# Reading an antibody interface on a HigA antidote protein

The surface covered by this antibody fragment consisted of several short helices and the loops beside them, with a mix of aromatic, aliphatic and charged side chains. It belongs to a HigA family addiction module antidote protein from Synechococcales, and the sequence used may represent one domain.

Target: MKTPELRDPATPGEGLDEEFLKPLGISAYKLCSETGLGQTQVGEIIKGRRRIADETDAALCKYLGLSRAYWRRMQISYDQRKKARKLRAIEDNIIPCAGPNLRKTKHELVGC

Starting heavy-chain (VH) and light-chain (VL) variable domains: VH: EVQLVQSGAEVKKPGESLKISCKGSGYTSTFLAISWVRQMPGKGLEWMGFIDLIFSYTNYAPSFQGQVTISADKSISTAYLQWSSLKASDTAMYYCARGGVGIPLIKDASWGQGTLVTVSS VL: DIQMTQSPSSLSASVGDRVTITCRASQSIDNYLAWYQQKPGKAPKLLIYAASKLQSGVPSRFSGSGSGTDFTLTISSLQPEDFATYYCQQSYDFTATFGQGTKVEIK

This is the structural model for those sequences.
Amino acid sequence: MKTPELRDPATPGEGLDEEFLKPLGISAYKLCSETGLGQTQVGEIIKGRRRIADETDAALCKYLGLSRAYWRRMQISYDQRKKARKLRAIEDNIIPCAGPNLRKTKHELVGC
Amino acid sequence: EVQLVQSGAEVKKPGESLKISCKGSGYTSTFLAISWVRQMPGKGLEWMGFIDLIFSYTNYAPSFQGQVTISADKSISTAYLQWSSLKASDTAMYYCARGGVGIPLIKDASWGQGTLVTVSS
Amino acid sequence: DIQMTQSPSSLSASVGDRVTITCRASQSIDNYLAWYQQKPGKAPKLLIYAASKLQSGVPSRFSGSGSGTDFTLTISSLQPEDFATYYCQQSYDFTATFGQGTKVEIK
Repeated sequence: MKTPELRDPATPGEGLDEEFLKPLGISAYKLCSETGLGQTQVGEIIKGRRRIADETDAALCKYLGLSRAYWRRMQISYDQRKKARKLRAIEDNIIPCAGPNLRKTKHELVGC
Repeated sequence: EVQLVQSGAEVKKPGESLKISCKGSGYTSTFLAISWVRQMPGKGLEWMGFIDLIFSYTNYAPSFQGQVTISADKSISTAYLQWSSLKASDTAMYYCARGGVGIPLIKDASWGQGTLVTVSS
Repeated sequence: DIQMTQSPSSLSASVGDRVTITCRASQSIDNYLAWYQQKPGKAPKLLIYAASKLQSGVPSRFSGSGSGTDFTLTISSLQPEDFATYYCQQSYDFTATFGQGTKVEIK
């Protein structure tokens, strides 16, 4: 047993397997057969070793009846939570040029 | 069979805080996303936002962003809608609903019974 | 945001009538459209999902059609229990939108 700093939250691929495929009784074989996704690709995604690209997102969303970009949005959410401290440090060093005076009138920005 | 049971009616004064709940039963952990929907007296349905309990991801309708907080406690299958400071214009029926936005589940779209919130002096 | 325009806002009809309600999206939403029925004092009930698929337990007199931007809910022979308000809802993006509703009243 090695330094298993287990990720929390789950990766999008772990969520796919645990919260969609297993409960619906969809095997990796059936998923691949019906979507055209590769078995190695799906296996790596489920294990959290491969990110979900736009083409894979589209296939999964269509197959599972989800809104387009569902998996991409979950990937972004996961990445941001994993890097929360780093992202905060970046933000803390930046002064906004388009602060609270920003308006959305005919796509015109105010304050810059 | 999936059931959503909401907390009881509330009568509050302007400026008070409030947290109402939506507890699910009969769920698998799969496809659990909870939306909140407002219906003002005599008016139509307004989607407020949702929480995806798989990834703890929230998204709000623009008009409700910053006005309410949607949260959840997955360990007790419960979603929450919270105001830090109620206004009289918050008087409405509030529904929770499973599925729909982001996760349009085919068979398990169910609604809670509603929570009436009345905000008056 | 995707706007959903529902028409008519209300209609009067008799038992046995064929009723048609339309919903238009401000941009293509593919088939990510649901129809709901709401009776006074009750939570909404899902009738149609994926634009045309009938939810379990919903009578076959209800049907949905359309894709892209234009959608239709049809009640082939209106029954007394069908007098209610009907809503469409898009689920294409992560910021959902309901139509404003159509009240179906007894004539």

All structures and binding effects described here were computed, and none was measured. Residues are numbered sequentially along each chain, not by an antibody convention. The starting design could not be placed reliably on the target, and each variant was built from, and compared with, the best design so far.

## Heavy-chain N59H

Heavy-chain N59H, in CDR-H2, was predicted to bind much more tightly than the starting design. The antibody now had a defined position on the target, yet the histidine itself only grazed the target's R73. So light a contact did not explain so large a gain. The change was carried forward.

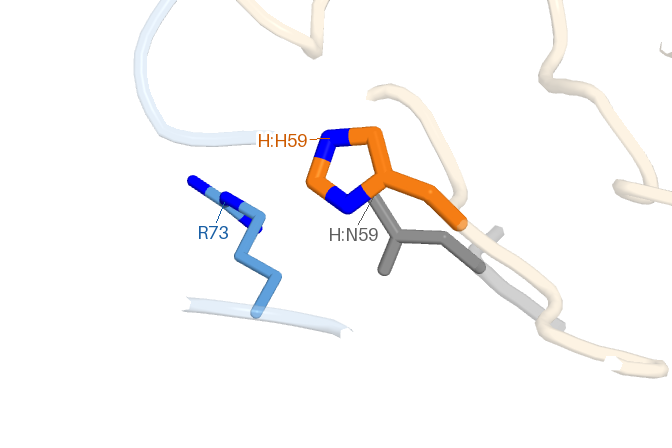
Heavy-chain N59H is shown with target R73, with the old side chain in gray, the new one in orange and target residues in blue. In every panel, a dashed line is a polar contact in that particular model; only those that persist from model to model count as bonds in the text.

## Heavy-chain V101I + light-chain S91D

The variant with heavy-chain V101I + light-chain S91D was a much poorer predicted binder and was discarded. V101, in CDR-H3, had rested against the target's Y70, while the backbone of S91, in CDR-L3, had hydrogen-bonded to target S67. Afterward, no dependable binding geometry remained. Extra bulk or a partly buried charge could have been responsible, but the two changes were not separated.

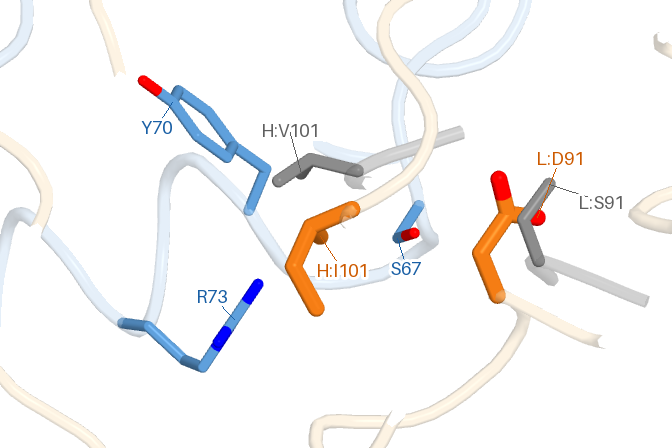
Heavy-chain V101I + light-chain S91D are shown with target S67, Y70 and R73.

## Heavy-chain S29H + D52M

Heavy-chain S29H + D52M was predicted to destabilize the complex and was not kept. In CDR-H1, S29 had brushed the target's E19 and P23, whereas histidine made no lasting contact. In CDR-H2, methionine preserved the packing of D52 against target Y70 and M74 but lost its hydrogen bond to Y70.

Neighboring contacts also shifted. Heavy-chain F55 left target W71, heavy-chain I54 traded target F20 for A10, and light-chain D93 gained a salt bridge with target R73. The lost hydrogen bond and aromatic packing may have outweighed the gains, though neither change could be blamed alone.

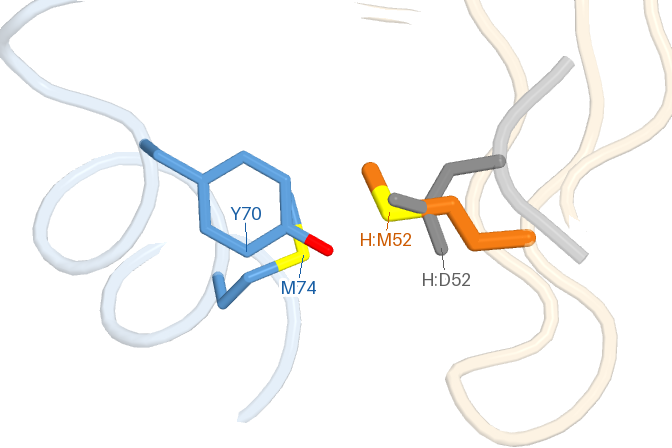
Heavy-chain D52M is shown with target Y70 and M74.

## Heavy-chain L32Y

Predicted binding was essentially unchanged by heavy-chain L32Y. The CDR-H1 leucine had made no consistent contact, while tyrosine lay against the target's E19 and hydrogen-bonded to its backbone. Such a bond may merely replace one with water, so an added contact need not add stability. Leucine was retained.

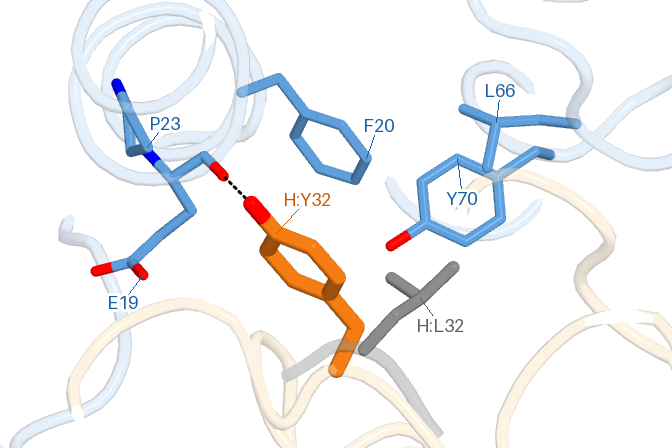
Heavy-chain L32Y is shown with target E19, F20, P23, L66 and Y70.

## Light-chain Y32S + F94Q

Light-chain Y32S + F94Q was predicted to bind far more weakly and was dropped. Y32, in CDR-L1, had hydrogen-bonded to the backbone of target C61 and L66 and leaned against L66. F94, in CDR-L3, had covered target S67, Y70, R73 and M74. With both rings replaced by smaller polar groups, the antibody could no longer be positioned reliably. Lost packing was a likely cause, although each ring's share was unknown.

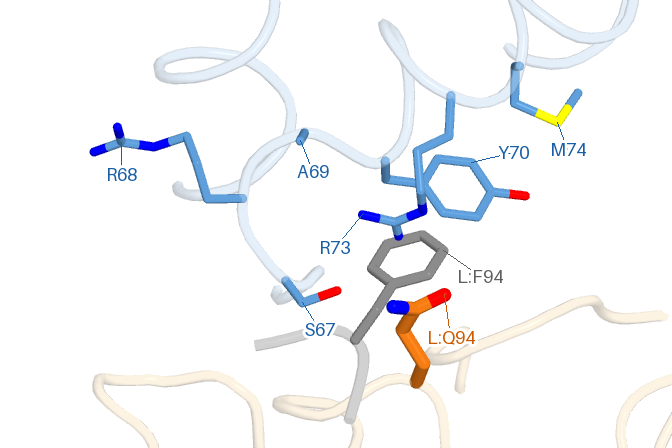
Light-chain F94Q is shown with target S67, R68, A69, Y70, R73 and M74.

## Light-chain Y92E

On its own, light-chain Y92E was predicted to destabilize the complex severely, and it was rejected. The CDR-L3 tyrosine had lain against the target's R68, bonding to it both backbone to backbone and through a further hydrogen bond. Glutamate might seem a natural partner for arginine, but it left the binding geometry unresolved. This suggested that a broad ring suited the position better than a complementary charge.

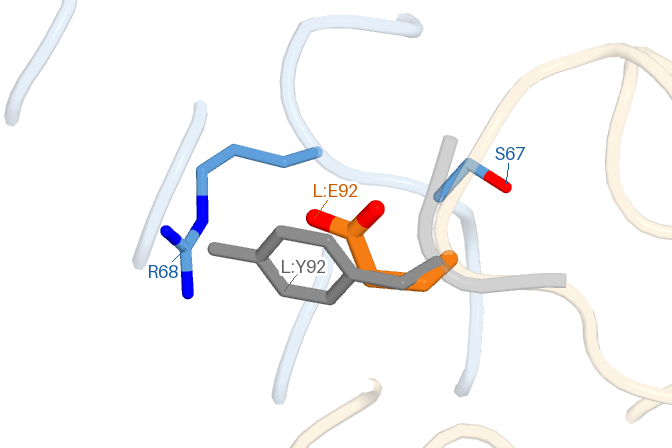
Light-chain Y92E is shown with target S67 and R68.

## Heavy-chain S29T + G102A

Heavy-chain S29T + G102A made no appreciable difference to predicted binding and was not adopted. Threonine only skimmed the target's E19. In CDR-H3, alanine kept glycine's backbone hydrogen bond to target S67 and added packing against L66. Heavy-chain V101 and K74 also gained hydrogen bonds, to target S67 and the R7 backbone respectively. The added methyl groups seemed to fit without bringing a net benefit.

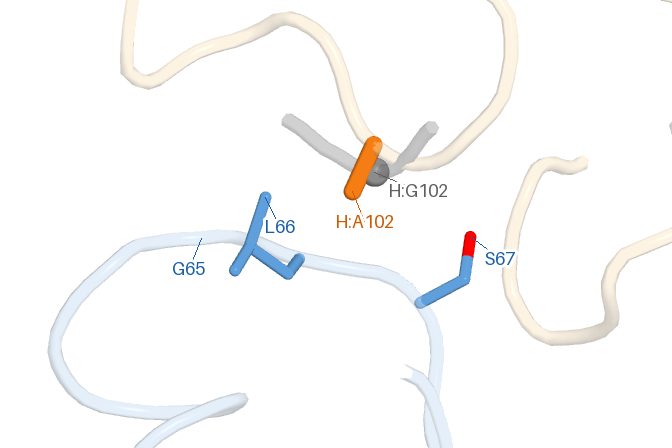
Heavy-chain G102A is shown with target G65, L66 and S67.

## Light-chain Y32V + D93P

A far poorer predicted binder resulted from light-chain Y32V + D93P, which was set aside. The model gave it no trustworthy placement. Valine lacked the reach and the hydroxyl with which Y32 had bonded to the target's C61 and L66 backbone. D93 had only grazed target S67 and R73, but proline could have distorted CDR-L3, so either change might have done the damage.

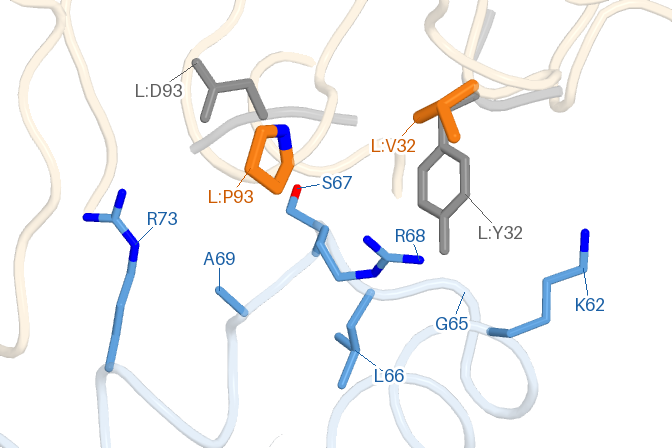
Light-chain Y32V + D93P, laid onto the earlier design's pose, are shown with target K62, G65, L66, S67, R68, A69 and R73.

## Heavy-chain F55I

Heavy-chain F55I was predicted to bind much more weakly, so phenylalanine stayed. Its ring, in CDR-H2, had fitted among the target's P12, G15, Y70, W71 and M74. Isoleucine kept only Y70 and M74 from that group, while gaining a backbone hydrogen bond to target S77. Heavy-chain D52 also lost contact with M74. Hydrophobicity alone was apparently insufficient, probably because the shorter, branched side chain could not fill the same space.

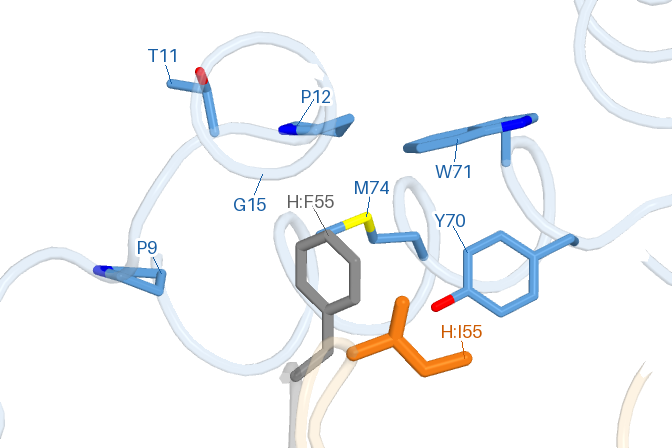
Heavy-chain F55I is shown with target P9, T11, P12, G15, Y70, W71 and M74.

## Heavy-chain Y57W

With heavy-chain Y57W, the complex was predicted to be greatly destabilized, and the change was abandoned. The CDR-H2 tyrosine had hydrogen-bonded to the target's R73 and rested on M74 and S77. Tryptophan lay against R73 and M74 but lost the hydrogen bond and the S77 contact. Heavy-chain V101 also parted from target Y70, and light-chain F94 from M74, suggesting that the larger ring disturbed the surrounding fit.

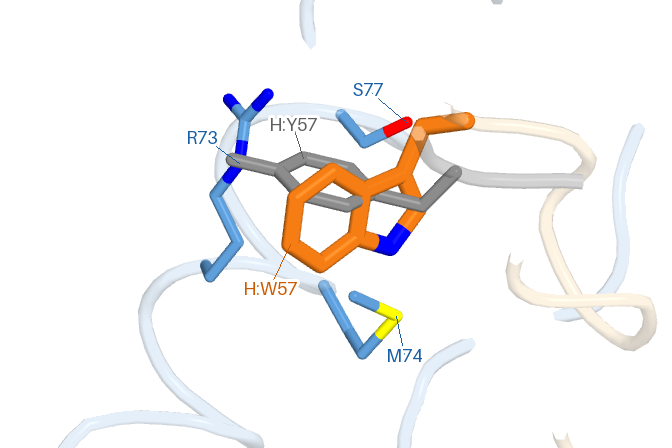
Heavy-chain Y57W is shown with target R73, M74 and S77.

## Light-chain F94W

Light-chain F94W was a much poorer predicted binder and was not retained. Tryptophan still met the target's S67, Y70 and R73 and added a hydrogen bond to the R68 backbone, but it lost M74. New contacts from heavy-chain Y57 and H59 to target R73 did not compensate. The site seemed to favor the shape of phenylalanine, perhaps because that ring reached M74.

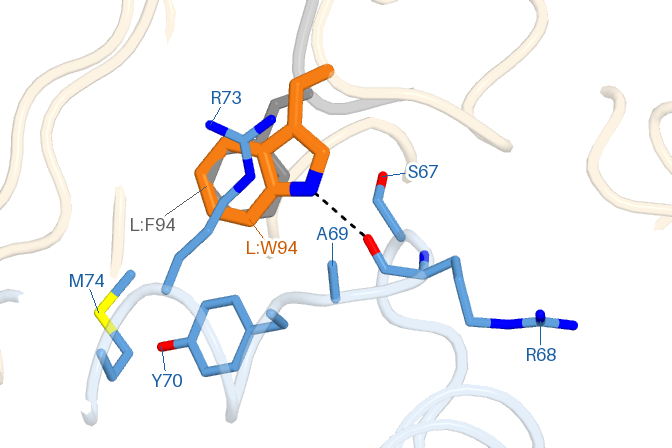
Light-chain F94W is shown with target S67, R68, A69, Y70, R73 and M74.

## Heavy-chain D52Y

Far weaker binding was predicted for heavy-chain D52Y, and aspartate was kept. It had hydrogen-bonded to the target's Y70 while sitting against Y70 and M74. With tyrosine, no convincing complex emerged. The ring may have been too large for this space, and it also removed the carboxylate.

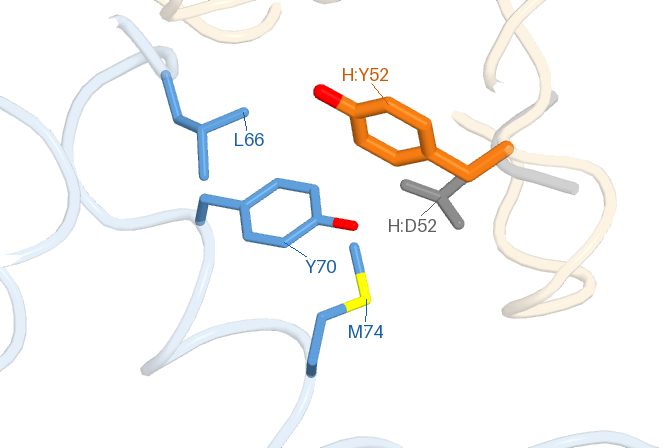
Heavy-chain D52Y, laid onto the earlier design's pose, is shown with target L66, Y70 and M74.

## Heavy-chain S56D + light-chain Y92W

Heavy-chain S56D + light-chain Y92W was predicted to stabilize the complex and became the best design so far. In CDR-H2, S56 had lacked a persistent partner, whereas aspartate formed a salt bridge with the target's R7 and a backbone hydrogen bond to R81. Tryptophan preserved the packing and backbone pairing with target R68, though tyrosine's additional hydrogen bond disappeared. Light-chain Y32 also gained contact with target G65.

An acid near arginines and a broad ring against R68 both made chemical sense, but neither change could be credited separately. Both were carried forward.

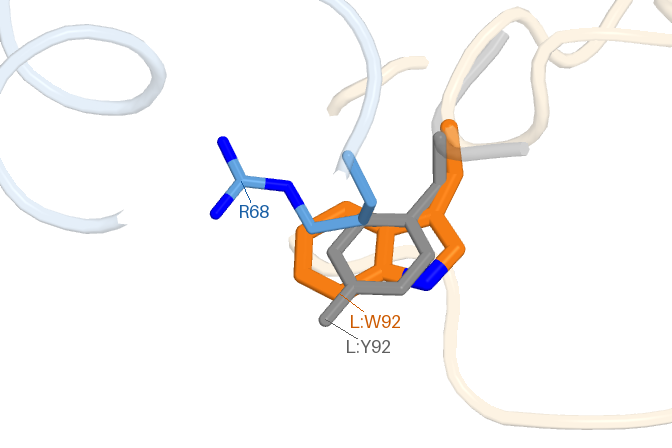
Light-chain Y92W is shown with target R68.

## Light-chain D30E + F94L

Against this updated design, light-chain D30E + F94L was predicted to bind much more weakly and was discarded. In CDR-L1, glutamate maintained aspartate's salt bridge with the target's K62. Leucine at position 94 kept target S67 and R73 but lost Y70 and M74. That missing packing was the more evident explanation, although a cost from the longer acid could not be excluded.

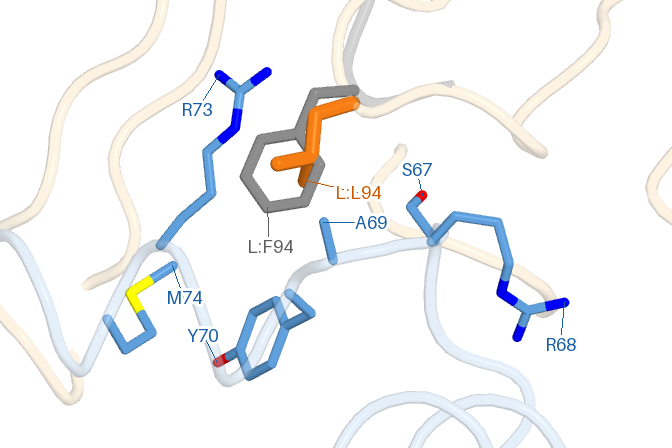
Light-chain F94L is shown with target S67, R68, A69, Y70, R73 and M74.

## Heavy-chain T30E + D52N

Heavy-chain T30E + D52N proved a far poorer predicted binder and was not kept. The CDR-H1 threonine had rested on the target's P23, while glutamate found no stable partner. Asparagine retained the hydrogen bond to target Y70 and added one to E19, but lost the packing against Y70 and M74.

Elsewhere, heavy-chain I54 moved from target F20 to E18, and heavy-chain L105 met target L24. Heavy-chain G102 lost its bond to target S67, and light-chain W92 exchanged its backbone pairing with target R68 for a bond to S67. Preserving the Y70 hydrogen bond was evidently not enough, though either change could have caused the rearrangement.

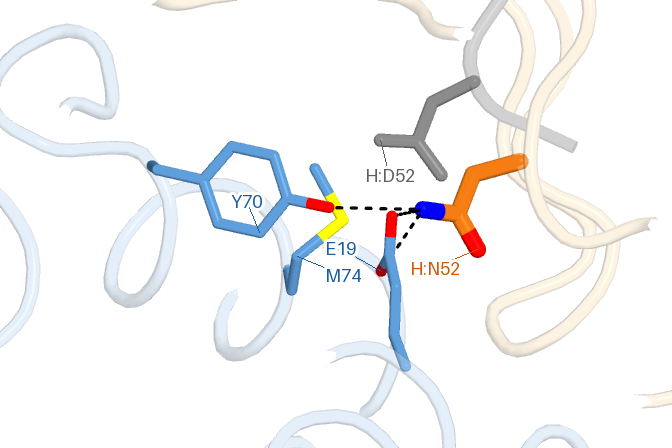
Heavy-chain D52N is shown with target E19, Y70 and M74.

## The resulting design

The best design overall combined heavy-chain N59H + S56D with light-chain Y92W. It was predicted to bind much more tightly than the starting design, although confidence in its modelled interface was only moderate.

Final sequences: VH: EVQLVQSGAEVKKPGESLKISCKGSGYTSTFLAISWVRQMPGKGLEWMGFIDLIFDYTHYAPSFQGQVTISADKSISTAYLQWSSLKASDTAMYYCARGGVGIPLIKDASWGQGTLVTVSS VL: DIQMTQSPSSLSASVGDRVTITCRASQSIDNYLAWYQQKPGKAPKLLIYAASKLQSGVPSRFSGSGSGTDFTLTISSLQPEDFATYYCQQSWDFTATFGQGTKVEIK

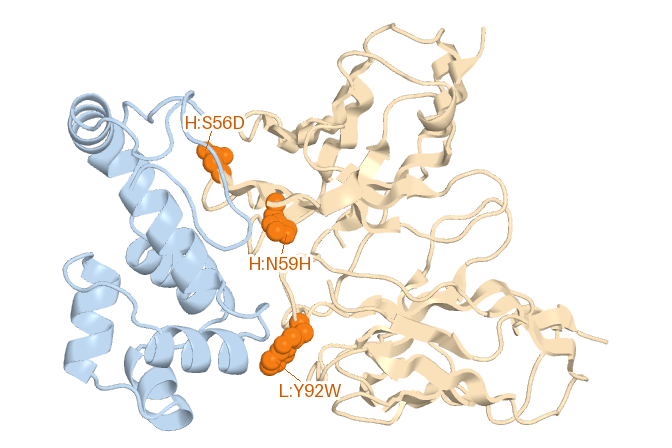
The whole final complex is shown with the target in pale blue, the binder in pale orange and the side chains that differ from the start as orange spheres.

## What this target asks of a binder

The predictions favored closely fitted aromatic rings around the target's Y70 and M74: phenylalanine at heavy-chain 55 and light-chain 94, and tyrosine at heavy-chain 57. Aspartate at heavy-chain 52 fared best beside Y70, and histidine was favored at heavy-chain 59 for reasons its contacts did not reveal.

Along the target's G65 to R68 loop, the favored design used tyrosine at light-chain 32, tryptophan at light-chain 92, and backbone hydrogen bonds from light-chain S91 and heavy-chain G102 and I103. Aspartates at heavy-chain 56 and light-chain 30 paired with target R7 and K62, though their individual value was not isolated.

The predictions argued against replacing the interface rings with smaller or charged side chains, and against enlarging heavy-chain 52, heavy-chain 57 or light-chain 94. New contacts counted for little when they came at the expense of the existing fit.